Designing a minibinder for a SpoU-type methyltransferase

The target is a tRNA/rRNA methyltransferase SpoU type domain-containing protein from Myxococcia.

Target sequence: MCFCSQNWLHLILDKPRIIANIAAIARLTTGLQISLHICGPLIFENNDKTKWRASLDYLQHTCIHFHQNIFRCLHVLEKKPWIIEIGSLSTIWESSFQIGDCLILGPEIGHISPQIMQKLSYRKLSIPQPGPIRSLNLAQCASIVTFEAIRQIYNSHTFLP

Starting binder: PTKEELIKQAEVIIKMYIKFLRENGEELAAVLEAAIKEGASKEALEKIVKDVQKYLKQMYKFFKGLADDVLEELKKQ

Modelled complex:
Amino acid sequence: MCFCSQNWLHLILDKPRIIANIAAIARLTTGLQISLHICGPLIFENNDKTKWRASLDYLQHTCIHFHQNIFRCLHVLEKKPWIIEIGSLSTIWESSFQIGDCLILGPEIGHISPQIMQKLSYRKLSIPQPGPIRSLNLAQCASIVTFEAIRQIYNSHTFLP
Amino acid sequence: PTKEELIKQAEVIIKMYIKFLRENGEELAAVLEAAIKEGASKEALEKIVKDVQKYLKQMYKFFKGLADDVLEELKKQ
Repeated sequence: MCFCSQNWLHLILDKPRIIANIAAIARLTTGLQISLHICGPLIFENNDKTKWRASLDYLQHTCIHFHQNIFRCLHVLEKKPWIIEIGSLSTIWESSFQIGDCLILGPEIGHISPQIMQKLSYRKLSIPQPGPIRSLNLAQCASIVTFEAIRQIYNSHTFLP
Repeated sequence: PTKEELIKQAEVIIKMYIKFLRENGEELAAVLEAAIKEGASKEALEKIVKDVQKYLKQMYKFFKGLADDVLEELKKQ
């Protein structure tokens, strides 16, 4: 397995549907030197390859990995991942993120498989929000959870890449 | 975009595709090895390979589409 030597975190997107969200997240992960894992099956809504092309400069500097599905992705991971899920009893503020942690974000449409949700039943975290619906954009969620993880890691270390 | 910028984009696309092939080849090899050790049937092994082939074809079309877009722009130069 070949990962970048300075990856603080692994961000896993399960079945992302919107290329614009992936491009925005790839900019985030490139700027923060974290690994981005994109898990199929991939069926893109509003397939706009121009946004992928505009992102190519970022992508040459980051570790982006494509996996056939999330099960293949989880097979190669070292750490048991966290699932970011609306309505979980524990929040990202109550977690203890560490260097090398893996964070799963579900698809914009549909759900992470029940098999994965059950296997990781004690590893679910929510982003606190007052609304009762899935209102936050996938790239917004990625930014929020990534920076909370970085905040926790930075407070326990004096190192930031 | 300049001709130099388009050549750089083509280089990035090719490098990403090569990396994609290597990583997914390694993943397939590991999956098949584990399945063989667990005594998977010939039919189960064939399905694993067929599903990966379908996935590789899909991703090839994606990367080819990006490369074709760059070639189209280079022809305008």

All structures and binding outcomes here are computed predictions, not measurements.

1. What does E23L do in the binder's first helix? It comes out behind the starting design in the prediction. Glutamate hydrogen-bonds to target H65, whereas leucine can only rest against it, and binder K19 loses its bond to the backbone of target I64. A polar partner seems to suit this histidine better.

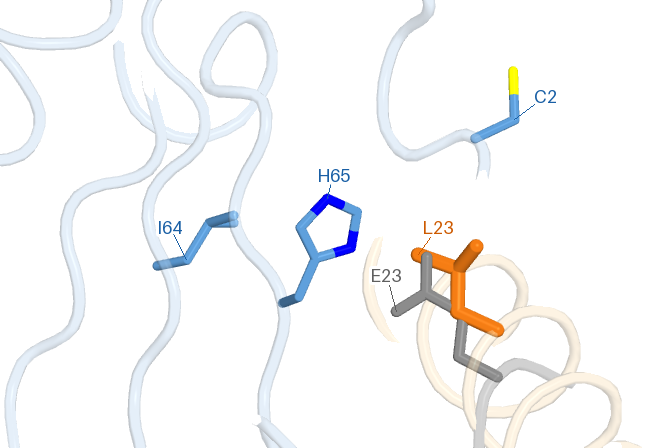
E23L near target C2, I64 and H65, with the old side chain gray, the new one orange and target residues blue. The close-ups each come from a single predicted structure, whose polar contacts are dashed; the discussion ignores those that don't recur across predictions.

2. How do K19E, L66I and D69F fare together? The prediction puts them far behind. Position 19 trades its bond to target I64 for contact with target M1. In the second helix, I66 keeps target W52 but loses K49, and F69 spreads over target T50, R53 and L56. Removing a negative charge beside that arginine may hurt, though no mutation is tested alone.

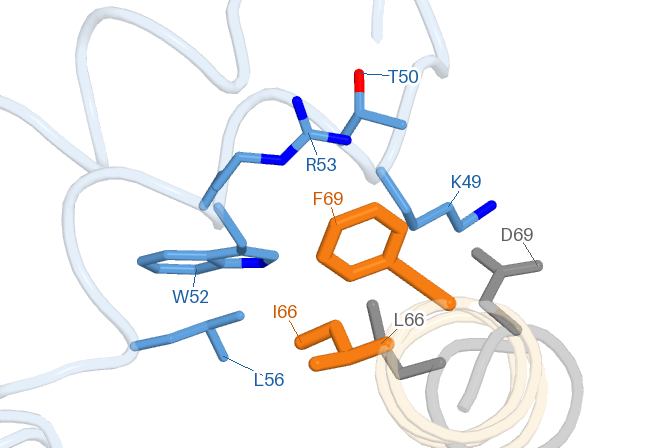
D69F and L66I with target K49, T50, W52, R53 and L56.

3. What about K8E, F62W and G65T? They come out about level with the running best and are not kept. Tryptophan adds target F44 to the existing W52 contact, and threonine settles against target K49. E8 has no lasting partner, and binder Q9 loses its hydrogen bond to target R53, so gains and losses may cancel.

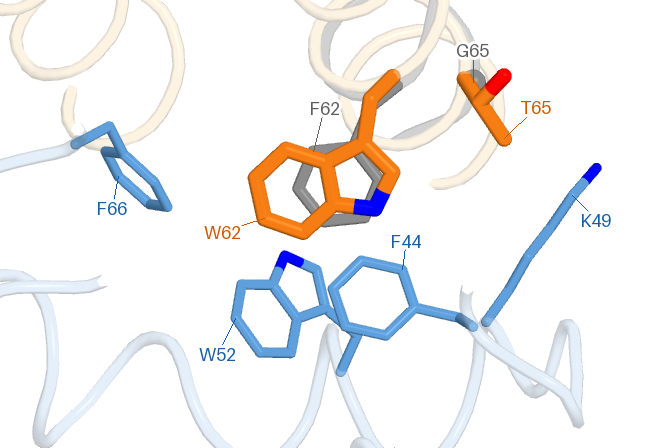
F62W and G65T with target F44, K49, W52 and F66.

4. What follows from V31W, Y55A and M59L? The design falls far behind, and the prediction cannot place it reliably. Previously, V31 touched target R72, M59 touched target F66, and Y55 lay against target H67 and Q68 with a hydrogen bond to the backbone. Losing tyrosine's ring and hydroxyl is one plausible cause.

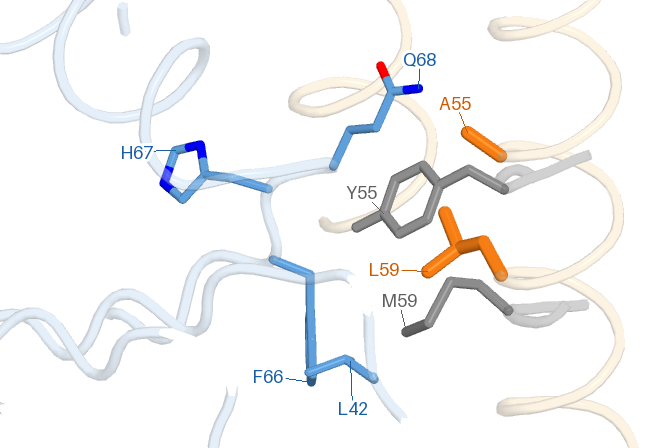
Y55A and M59L laid onto the earlier design's pose, with target L42, F66, H67 and Q68.

5. Where do I48Y, F62N and D69E leave the binder? Behind, in the prediction. E69 forms a salt bridge with target R53 and touches K49, but N62 gives up target W52 and Y48 finds no steady partner. Binder V31 and D51 also lose target R72 and Q68, respectively. These losses apparently outweigh the new charge pair.

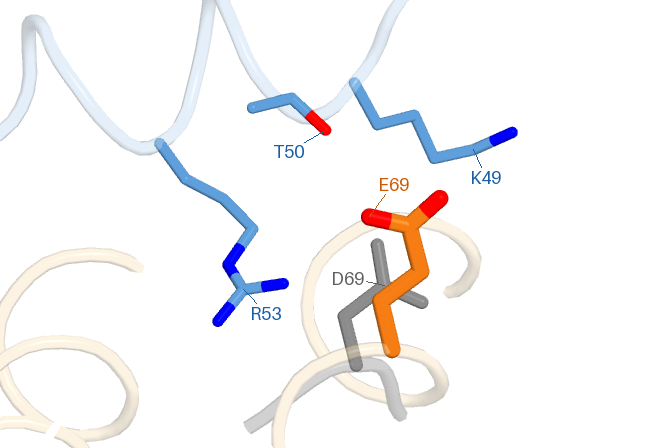
D69E with target K49, T50 and R53.

6. Does D51H, in the second helix, change anything? It comes out far behind in the prediction. The backbone of D51 hydrogen-bonds to target Q68, which histidine only grazes. Since the bond comes from the backbone, the side chain probably acts indirectly, perhaps through how closely the helix can approach.

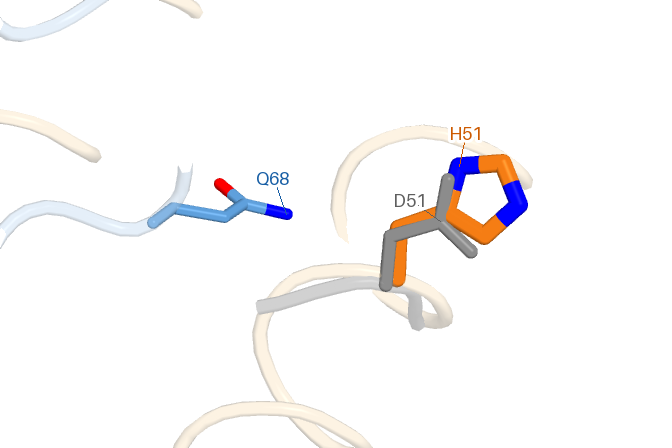
D51H with target Q68.

7. And V52H, one position along? This comes out ahead in the prediction and becomes the running best. Valine hardly reaches target Q68, while histidine hydrogen-bonds to target R72. Binder E27 gains a salt bridge to that arginine, V31 moves from it to target H75, and Q9 packs against target R53. A longer, polar side chain seems to help organize the arginine's surroundings.

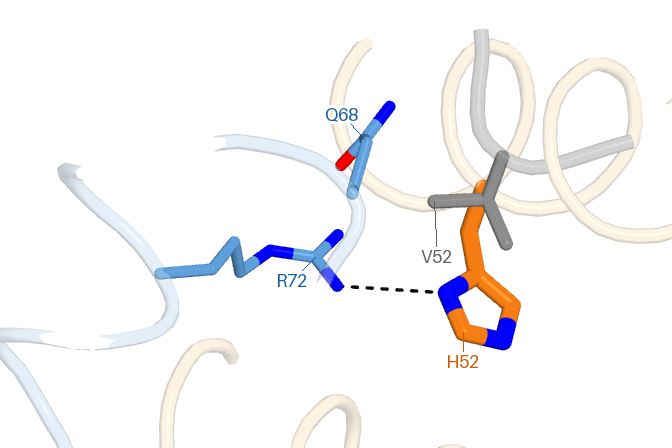
V52H with target Q68 and R72.

8. What happens when F63R is added to the second helix? The prediction places it behind the running best. Phenylalanine lies against target F66, but arginine scarcely meets it, and binder D69 loses a contact with target K49 and a salt bridge to R53. A charged group is likely a poor match for the aromatic surface.

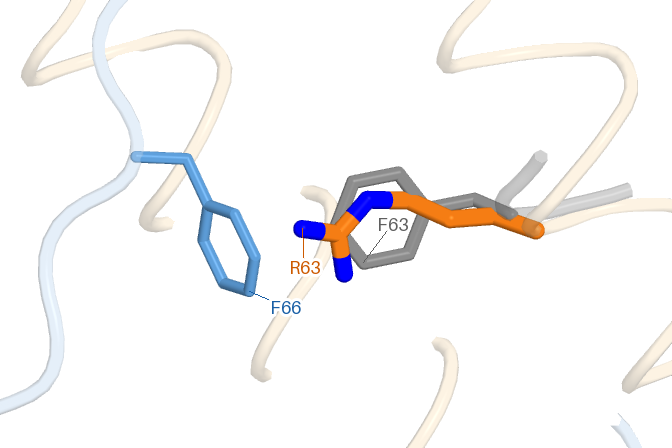
F63R with target F66.

9. How does the combination A30S, L66I and E73D do? It moves ahead in the prediction, and all three mutations are carried forward. Serine hydrogen-bonds to target H75, which alanine only brushed. Isoleucine adds target R53 to its K49 and W52 contacts, and aspartate forms a salt bridge with the same arginine. The credit cannot be divided, and L66I also appeared in the losing trial 2.

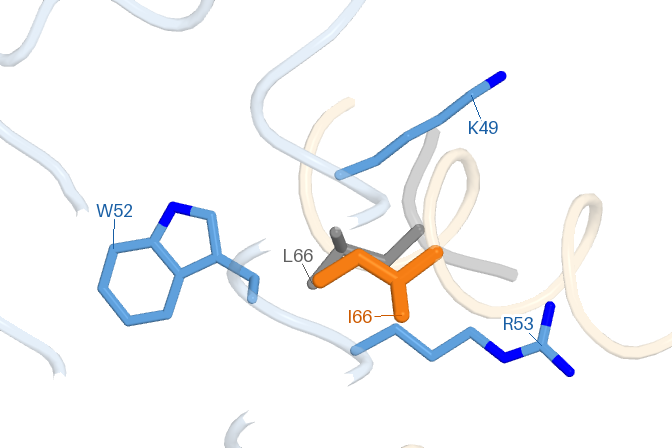
L66I with target K49, W52 and R53.

10. What is the effect of A67L in the second helix? Predicted binding stays about level, and alanine is retained. Neither side chain makes lasting contact with the target, so the added hydrophobic bulk presumably has nothing there to cover.

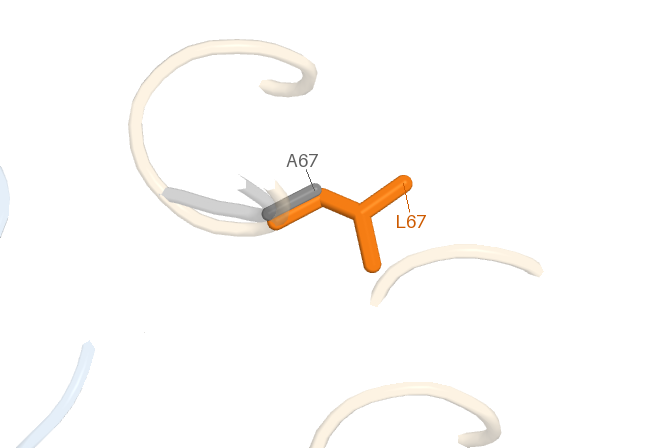
A67L, with no target residue close enough to be drawn.

11. How does the first helix take E27P? The variant ends up behind in the prediction. Glutamate hydrogen-bonds to target H67 and touches R72 and V76; proline keeps only the valine contact. It cannot replace the polar interaction and may also strain the helix.

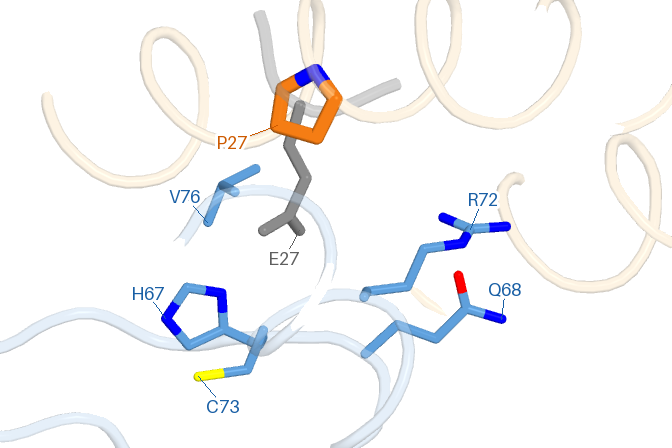
E27P with target H67, Q68, R72, C73 and V76.

12. What comes of F20W, Y55L and V70E? They land far behind in the prediction, and the binder shifts position. W20 keeps target F66 and bonds to the backbone of I64, but binder K19 loses its bonds in that region. L55 lacks tyrosine's bond to the backbone of target Q68, and E70 leaves target R53. With the whole pose moving, blame is hard to assign.

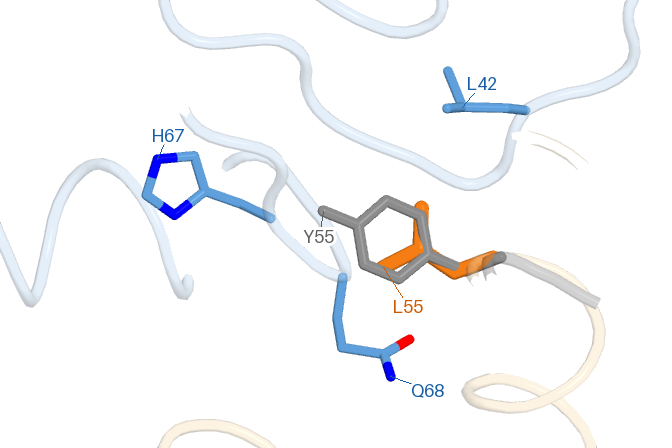
Y55L with target L42, H67 and Q68, the old binder laid onto the new pose.

13. Do L28W, S30H and H52S alter the ranking? Together they come out behind in the prediction. S52 hydrogen-bonds to both target Q68 and R72, but H30 loses serine's bonds to target H75, and binder N24 loses its bond to the backbone of target F66. W28, like leucine, only skims target R72. The lost bonds may matter more than the gained one.

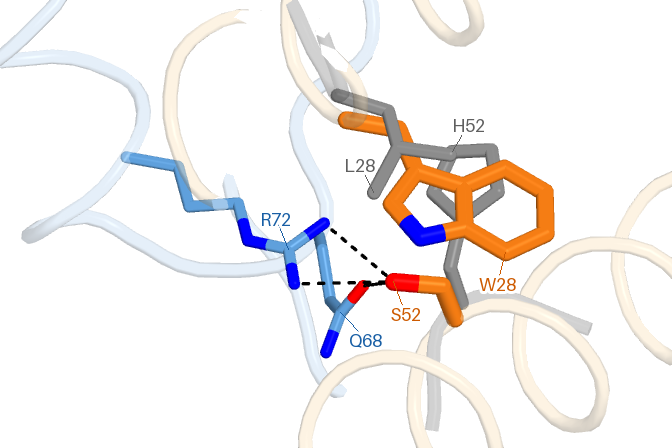
H52S and L28W with target Q68 and R72.

14. What does F62E do on its own? It finishes about level in the prediction and is not adopted. Packing against target F44 and W52 gives way to a hydrogen bond with target N47, which may compensate. The ring therefore seems replaceable, a reason not to blame trial 5 simply on its removal.

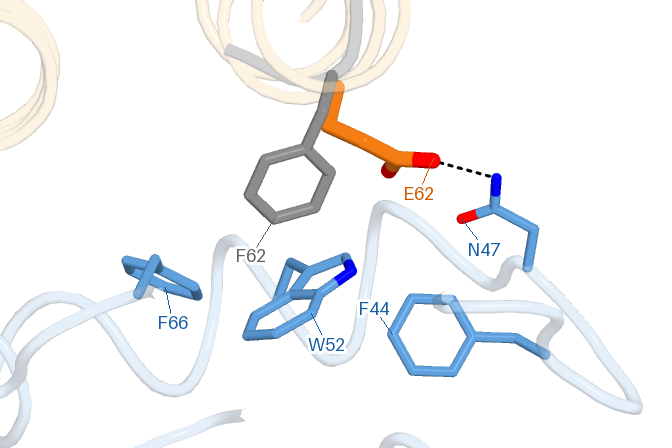
F62E with target F44, N47, W52 and F66.

15. How about L6D, I13Y and K19L, all in the first helix? The prediction leaves them far behind. D6 gains a salt bridge to target R53 while binder D69 loses its own, suggesting competition. Y13 touches target L56 as isoleucine did. L19 cannot make lysine's hydrogen bonds to target I64 and H65, a possible cause that echoes trial 2.

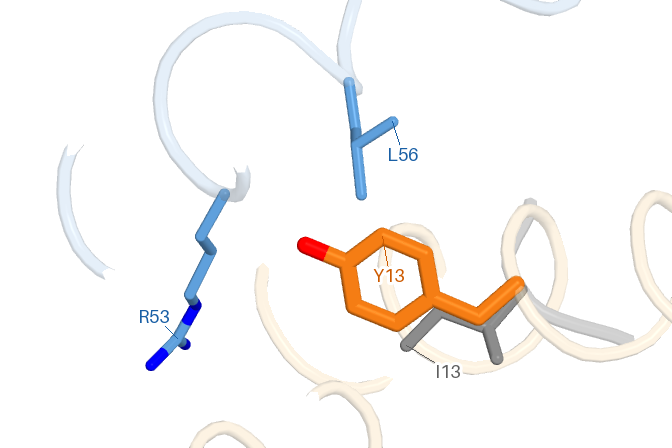
I13Y with target R53 and L56.

16. Where do L28W, V31E and D73Q stand? They come out behind the running best in the prediction. E31 exchanges packing on target H75 for a salt bridge to R72, which W28 again only skims. Neutral Q73 touches target R53 without aspartate's salt bridge, and binder Q9, M16 and N24 lose interactions. The new charge pair seems insufficient to offset this.

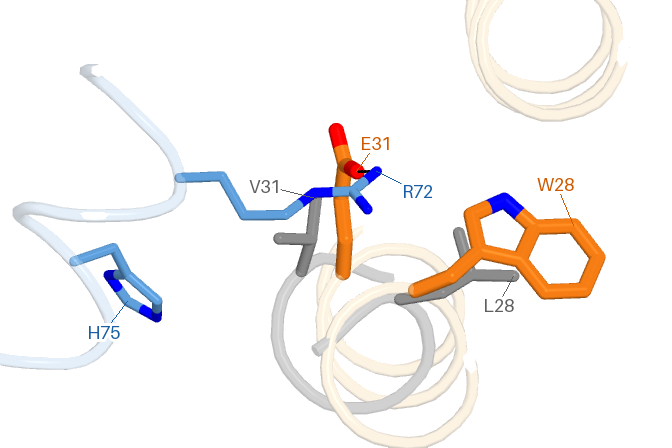
V31E and L28W with target R72 and H75.

The best design overall comes from trial 9 and carries A30S, V52H, L66I and E73D. It comes out far ahead of the start in the prediction, with a confidently modelled interface.

Final binder: PTKEELIKQAEVIIKMYIKFLRENGEELASVLEAAIKEGASKEALEKIVKDHQKYLKQMYKFFKGIADDVLEDLKKQ

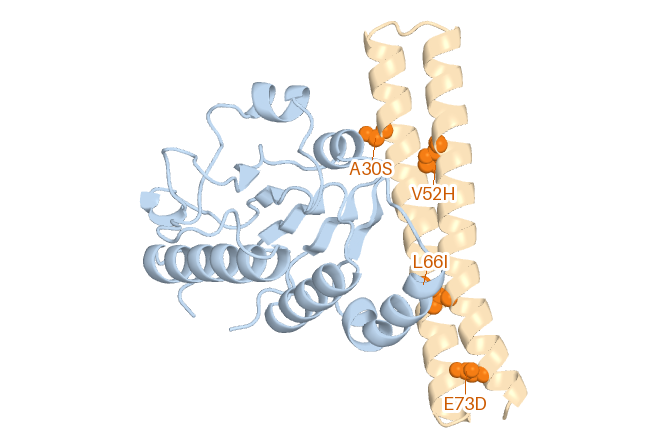
The final complex, with the target pale blue, the binder pale orange and side chains that differ from the start as orange spheres.

The predictions favor two helices that combine hydrophobic packing with well-placed polar groups. Binder V12, I13 and M16 cover target L56 and L59, while binder F20, M59 and F63 gather around target F66. Binder Y55 offers a ring and a hydrogen bond at target H67 and Q68, and binder K19 bonds to target I64 and H65. Every variant replacing Y55 or K19 falls far behind, though always alongside other mutations.

Single mutations support glutamate at binder positions 23 and 27 for target H65 and H67, aspartate at 51 beside target Q68, and histidine at 52 for target R72. As a group, the predictions also favor serine at 30 for target H75, with isoleucine at 66 and aspartate at 73 joining binder D69 and V70 around target R53. They disfavor leucine at 23, proline at 27, histidine at 51 and arginine at 63. Binder positions 62 and 67 tolerate some change, but without a predicted gain.